# Mutating a minibinder against an IPT/TIG domain protein

A tryptophan sits on a strand of this target, offering its broad indole ring to any binder that can cover it. The target is an IPT/TIG domain-containing protein from Deinococcaceae, and its partner here is a 63-residue minibinder. All structures and binding outcomes below are computed predictions, not measurements.

Target sequence: MKRAIILLTLTATLAACAPTQTQTPMNVQVTPVLVQVSEATAPGGTVTVQGRHLGGPSTARIRLGATEDGRGGYLVPAANIVSWTDSKIVFTVPAGAPVGGGWLFIEVAGRQSTGLPYSVKSAQ

Starting binder: MEIFKLKDPDGNTRYYIFFERDGKFYVKIVPASEYENPDLDEDPVPMSEKKMERMKEFYKEYQ

Backbone model:
């Protein structure tokens, strides 16, 4: 029994598995899902997004005016992010956001969400 | 044209109007006050046919 406890070095092995961020059991990165978004607004307006698996703000990006596949668009500055939870994001539309119809996406830890159609209204 | 009635994050009713025009596919999101006479020419969001199908399935699934 005491030798099995000396296999506590196995624990050291487990602790030495700092590479345990190696993501087993394939903590298959769940795609962030955007479900609902608040009304179209002009730059400066507040946008609320509801979703699932949105993670937290530390690695988060928001894109406005992207294509339906989430390419291109305008990256919302971090200063415009008001709050970010796993289920709800609040941000303000930056002054440089492209006006018109486009797609809203987020990225969390390098994973792109599903998209929502979102139109940025003209400031004028 | 296919229409989905949804609540936005603020609790307001929004209508997602999926339509096609000249072989192209779009969605327009309007408030309840515009539902009867929506301006489908103002900033509709373009999409592919496959994207439209996926979004319709998504909203059926997550309502």

At the start, binder Val45, Met47, Lys51 and Met55 gather around that tryptophan, Trp103, while binder Val27 and Ile29 rest against target Pro117. Among the polar links, binder Arg14 forms a salt bridge with target Glu39. Each variant is made from the best design so far and compared with it.

## Valine 45 to threonine

Threonine at binder loop position 45 ranks worse, so valine stays. Valine touches target Gly101, Gly102, Trp103 and Pro117, and threonine keeps all but Gly101. The shapes are similar, but trading a methyl for a hydroxyl probably suits this nonpolar patch poorly.

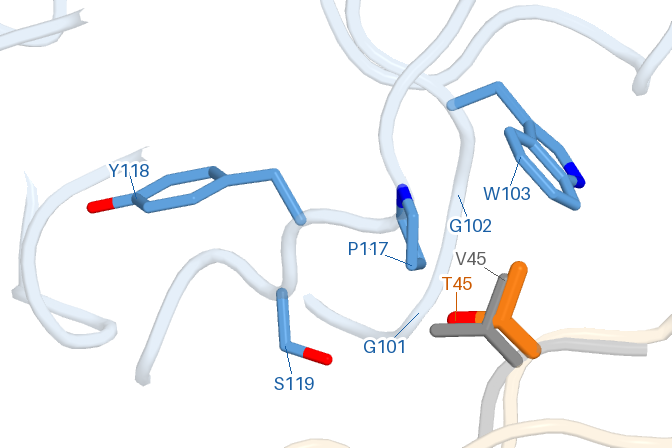
Binder valine 45 (gray) to threonine (orange), with target residues including Gly101, Trp103 and Pro117 in blue. Each close-up shows one of several predicted models, with close polar atoms joined by dashes; the text goes by what most predictions agree on, which may be fewer bonds.

## Phenylalanine 58 to valine

Valine at position 58, in the binder's second helix, ranks far better and is carried forward. The phenylalanine lies against target Val33 and Val35, whereas valine makes no lasting contact with the target. The contacts do not explain the gain.

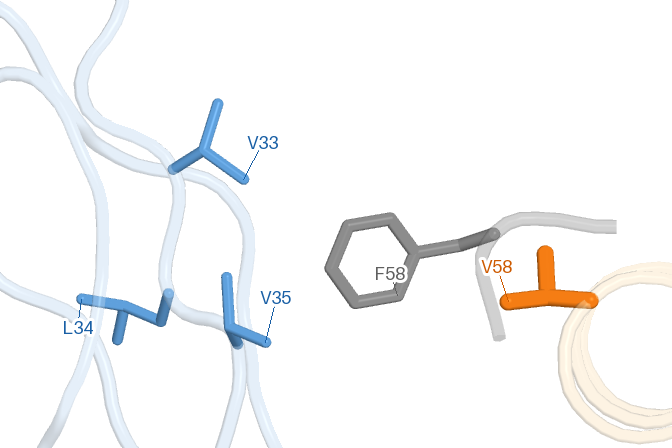
Binder phenylalanine 58 to valine, near target Val33, Leu34 and Val35.

## Isoleucine 29 to valine

Shortening Ile29 to valine in the binder's third strand has a negative predicted effect, and isoleucine is kept. Both residues touch target Pro117, and the variant adds contacts from binder Asp8 to target Ser38 and binder Tyr16 to Pro117. The smaller side chain may cover the proline less fully.

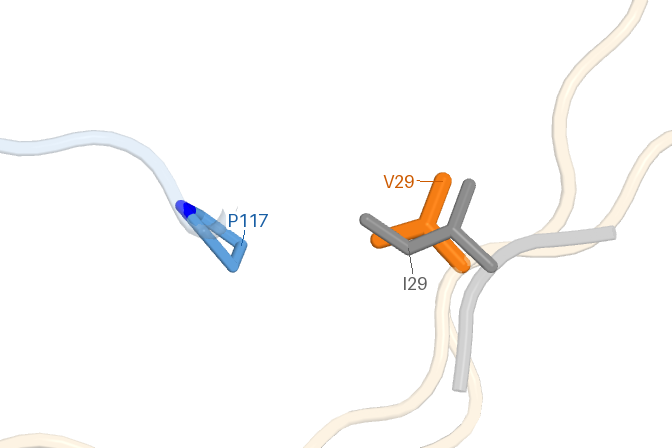
Binder isoleucine 29 to valine, beside target Pro117.

## Methionine 55 to alanine

The calculation disfavors alanine at position 55 of the binder's second helix, so methionine remains. Its long, flexible side chain reaches both target Trp103 and Pro117, while alanine reaches neither. The likely cost is lost hydrophobic burial.

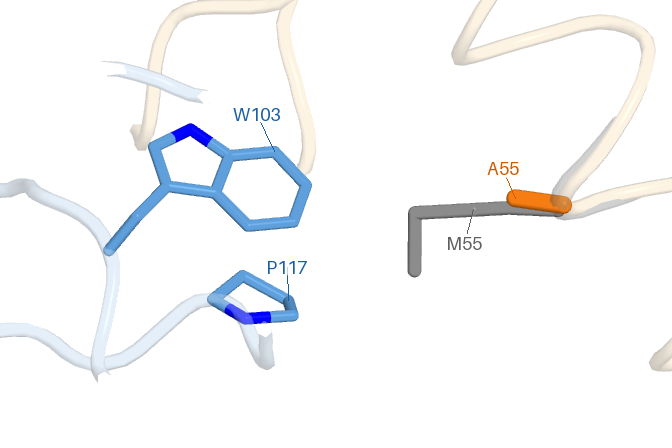
Binder methionine 55 to alanine, with target Trp103 and Pro117.

## Aspartate 8 to serine and aspartate 43 to valine

Ser8 in the binder's first strand and Val43 in a loop together rank worse and are dropped. Ser8 hydrogen bonds to target Gln36, which the aspartate only grazes, and Val43 keeps the backbone bond to target Ser119. Binder Arg14 gains contacts around Gln36, but binder Pro9 loses its hold on target Gln36 through Ser38. Neither mutation can be blamed alone.

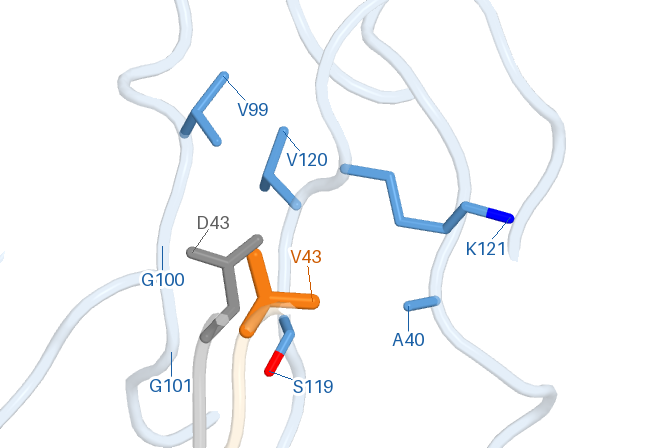
Binder aspartate 43 to valine, near target Gly100, Ser119 and Lys121.

## Glutamate 34 to arginine and serine 48 to glutamine

With Arg34 in the binder's first helix and Gln48 in a loop, the predicted effect is negative, and neither is kept. Arg34 removes a like-charge encounter with target Glu39. Gln48 retains the backbone bond to target Glu68 but loses serine's side-chain hydrogen bond. The binder also shifts, detaching its Asp43 from target Gly100 and Ser119, which may outweigh any electrostatic relief.

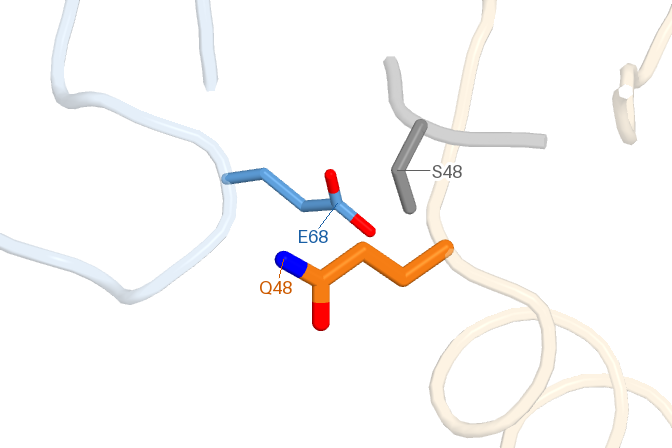
Binder serine 48 to glutamine, beside target Glu68.

## Aspartate 43 to asparagine and proline 46 to serine

Placing Asn43 and Ser46 in the binder's loop leaves the ranking essentially unchanged, and the best design so far stands. The backbone hydrogen bonds from position 43 to target Ser119 and from 46 to target Trp103 both survive. Such bonds need no particular side chain, which may explain the tolerance.

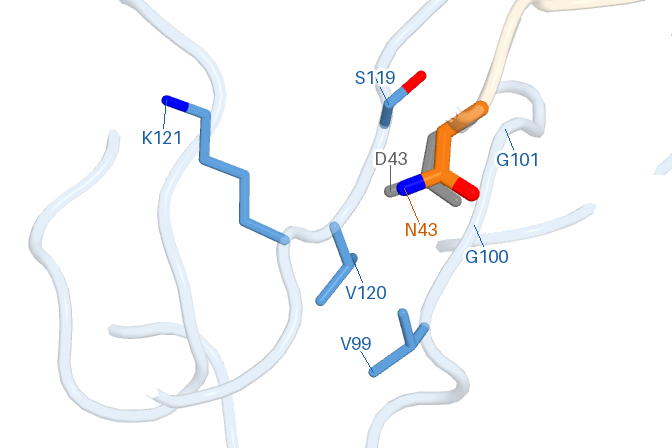
Binder aspartate 43 to asparagine, near target Gly100 and Ser119.

## Proline 9 to methionine and proline 31 to asparagine

Met9 in a binder loop and Asn31 in the third strand are favored by the calculation, and both carry forward. Methionine, which has the backbone NH that proline lacks, forms a backbone hydrogen bond to target Gln36, though contact with target Val37 and Ser38 goes. Asn31 hydrogen bonds to target Glu39, which proline hardly reaches, and binder Glu34 gains a salt bridge to target Lys121. Either mutation could be responsible.

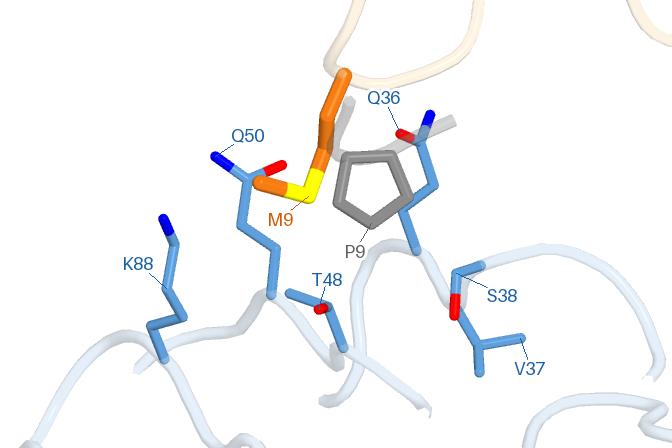
Binder proline 9 to methionine, with target Gln36, Thr48 and Gln50.

## Aspartate 8 to tyrosine

Tyrosine at binder position 8 ranks far worse, so aspartate stays. Locally the exchange looks attractive, since a negative charge near target Glu39 gives way to a ring against target Gln36. However, binder Asn31, Glu34 and Met55 lose contacts with target Glu39, Lys121 and Pro117, respectively. Accommodating the ring seems to unsettle the wider interface.

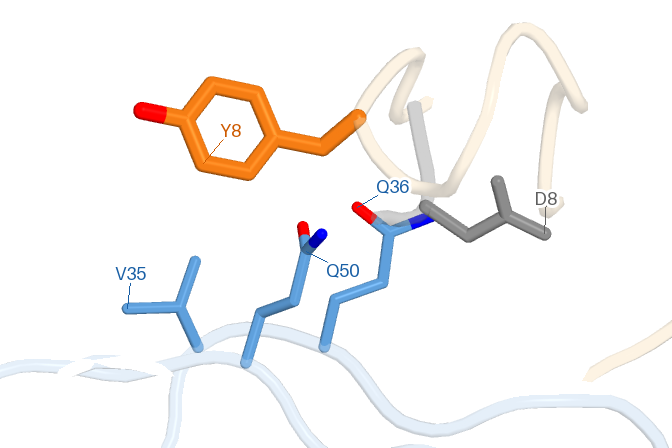
Binder aspartate 8 to tyrosine near target Val35, Gln36 and Gln50, with the old binder overlaid on the new pose.

## Glutamate 34 to lysine and aspartate 43 to glutamate

The binder carrying Lys34 and Glu43 is disfavored and set aside. Position 34 switches its salt bridge from target Lys121 to Glu39, while position 43 lets go of target Gly100 and Ser119. The binder moves, and its Met9 loses the backbone bond to target Gln36. The new charge pair apparently fails to cover these losses.

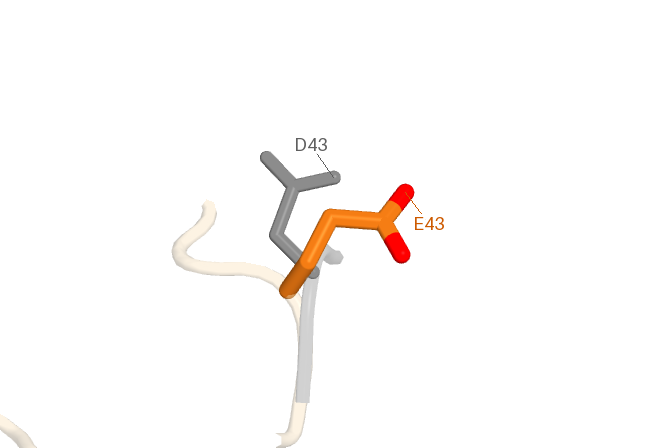
Binder aspartate 43 to glutamate, with the old binder overlaid on the new pose and no target residue near enough to draw.

## Valine 45 to serine and tyrosine 62 to arginine

Combining Ser45 with Arg62 in the binder ranks worse, and both are discarded. Serine hydrogen bonds to the backbone of target Gly102 but loses Gly101. Position 62, in the second helix, has no stable target contact either way. As with threonine, a polar group at 45 looks like a poor substitute for nonpolar surface, although Arg62 may contribute.

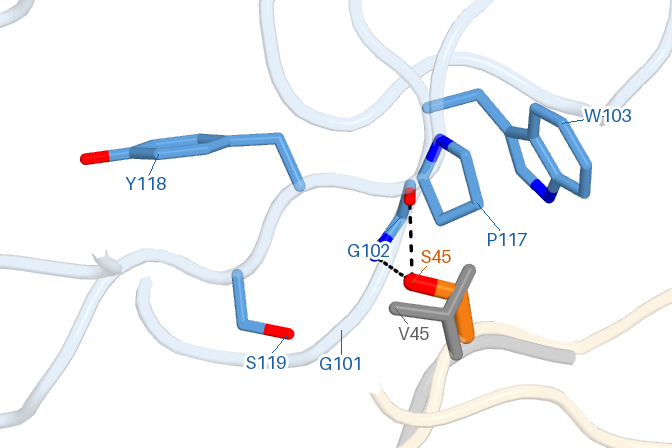
Binder valine 45 to serine, with target Gly102, Trp103 and Pro117.

## Glutamate 34 to serine and valine 45 to isoleucine

The predicted effect of binder Ser34 with Ile45 is strongly negative, so neither is adopted. Serine gives up the salt bridge to target Lys121. Isoleucine keeps target Trp103 and Pro117 and reaches Tyr118, but leaves Gly101 and Gly102 as the binder repositions. Extra bulk may fit badly here, though its effect cannot be separated from the lost charge.

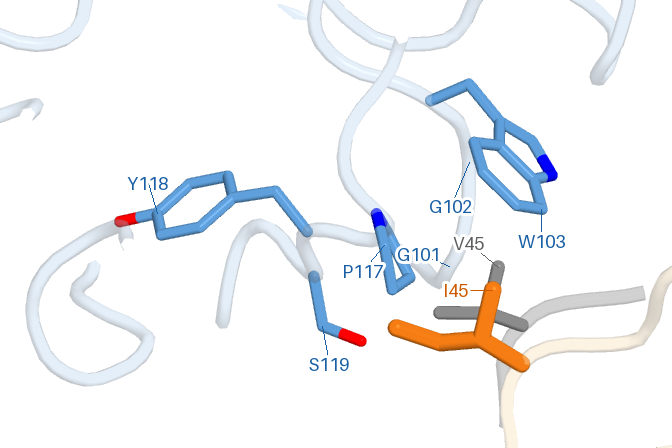
Binder valine 45 to isoleucine, with target Trp103, Pro117 and Tyr118.

## Aspartate 43 to tyrosine and valine 58 to phenylalanine

Introducing Tyr43 while restoring Phe58 ranks better, making this binder the best design so far. Tyrosine preserves the backbone bond to target Ser119, spreads across target Val99, Gly100, Ser119 and Lys121, and hydrogen bonds to the backbone of target Ser122. Phe58 meets target Val35 again. Elsewhere, binder Met9 moves its backbone bond from target Gln36 to Gln50, and binder Asp10 pairs with target Lys88. Tyrosine's reach is a plausible benefit, but no variant isolates it.

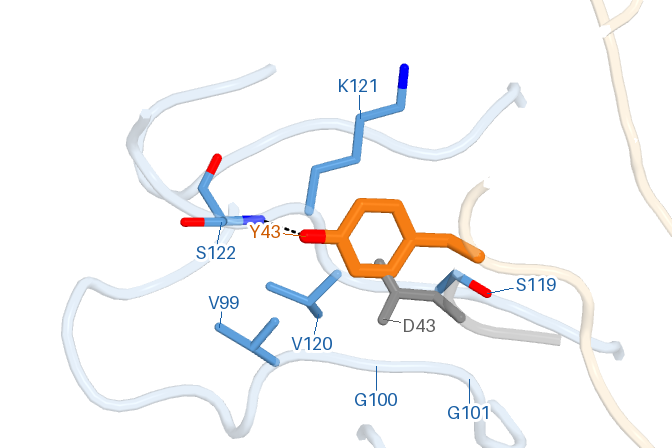
Binder aspartate 43 to tyrosine, with target Val99, Gly100, Ser119, Lys121 and Ser122.

## Leucine 6 to phenylalanine and phenylalanine 58 to serine

The calculation disfavors Phe6, in the binder's first strand, combined with Ser58, and the pair is dropped. Phe6 touches target Gln36 just as leucine does, while Ser58 loses target Val35. The salt bridge from binder Asp10 to target Lys88 also disappears. Since valine at 58 did well earlier without a lasting contact, losing Val35 may not be the cause.

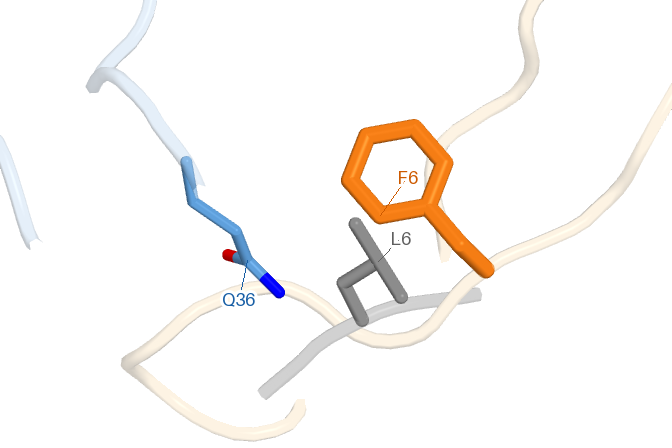
Binder leucine 6 to phenylalanine, beside target Gln36.

## Valine 27 to isoleucine

Isoleucine at position 27 of the binder's third strand is about neutral in the calculation, so valine stays. Either side chain rests against target Pro117, and contacts elsewhere are both gained and lost. There appears to be room for an extra carbon but little reward for it.

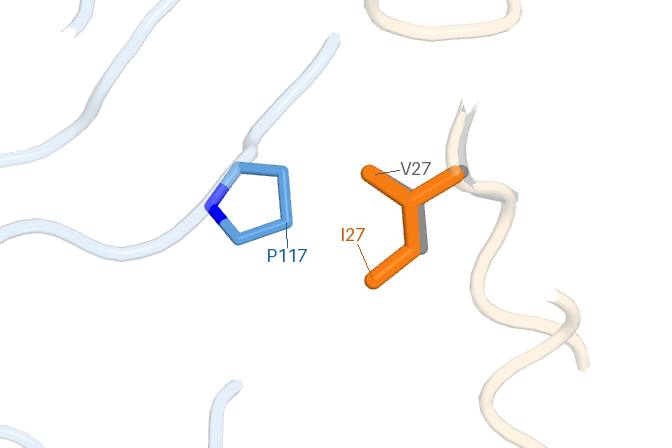
Binder valine 27 to isoleucine, beside target Pro117.

## Arginine 14 to methionine and tyrosine 16 to glutamate

Met14 and Glu16, both in the binder's second strand, rank far worse and are not retained. Methionine touches target Glu39 but cannot replace arginine's salt bridge. Glu16 loses tyrosine's contact with target Gln36 and its hydrogen bond to the backbone of target Val37, and the binder shifts. Making this strand more negative near Glu39 probably adds to the cost.

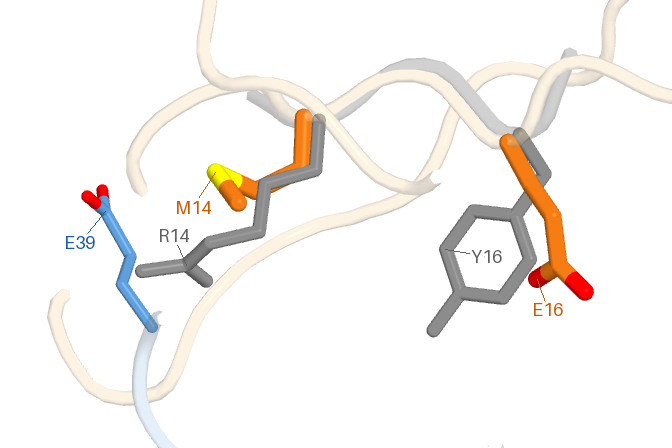
Binder arginine 14 to methionine and tyrosine 16 to glutamate near target Glu39, with the old binder overlaid on the new pose.

## Aspartate 8 to serine and tyrosine 16 to proline

Binder Ser8 with Pro16 has a negative predicted effect, leaving the best design so far in place. Neither new residue holds on to the target, so tyrosine's links to target Gln36 and Val37 vanish. Binder Ile29 and Asn31 also lose their packing against target Glu39. Proline may additionally distort the strand.

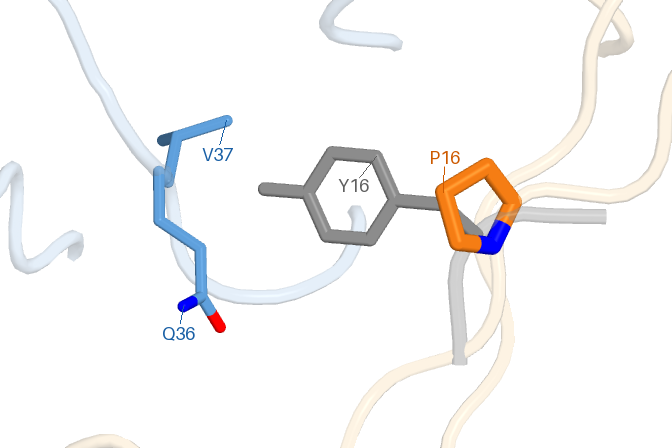
Binder tyrosine 16 to proline, with target Gln36 and Val37.

## What this target wants from a binder

The best design overall ranks far better than the start and has a confidently predicted interface. It carries proline 9 to methionine, proline 31 to asparagine and aspartate 43 to tyrosine, with position 58 back at phenylalanine.

Final binder: MEIFKLKDMDGNTRYYIFFERDGKFYVKIVNASEYENPDLDEYPVPMSEKKMERMKEFYKEYQ

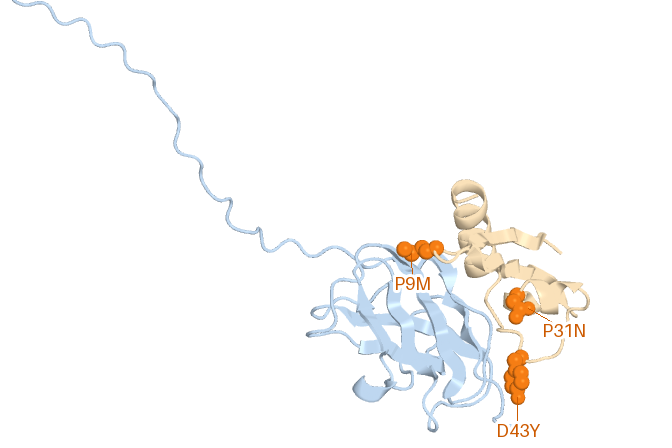
The final complex, with the target pale blue, the binder pale orange and side chains that differ from the start as orange spheres.

The predictions favor close nonpolar cover over target Trp103 and Pro117. In the binder, that means valine at 45, a long side chain such as methionine at 55, and valine or isoleucine at 27. Isoleucine is preferred to valine at 29, although it ends up against target Glu39.

Around that patch, the favored design meets Glu39 with binder Arg14 and Asn31, and target Glu68 with binder Ser48. Binder tyrosines at 16 and 43 combine broad contact with hydrogen bonds to the target's backbone, while binder Met9 makes a backbone bond to target Gln50. Support for these choices comes from paired mutations, and the preference at binder position 58 remains unsettled.

The calculations argue against polar residues at binder position 45, trimming 29 or 55, a bulky ring at 8, and stripping the polar contacts from 14 and 16. Every variant that shifts the binder's overall placement ranks worse, so a promising local contact should be weighed against what the rest of the interface loses.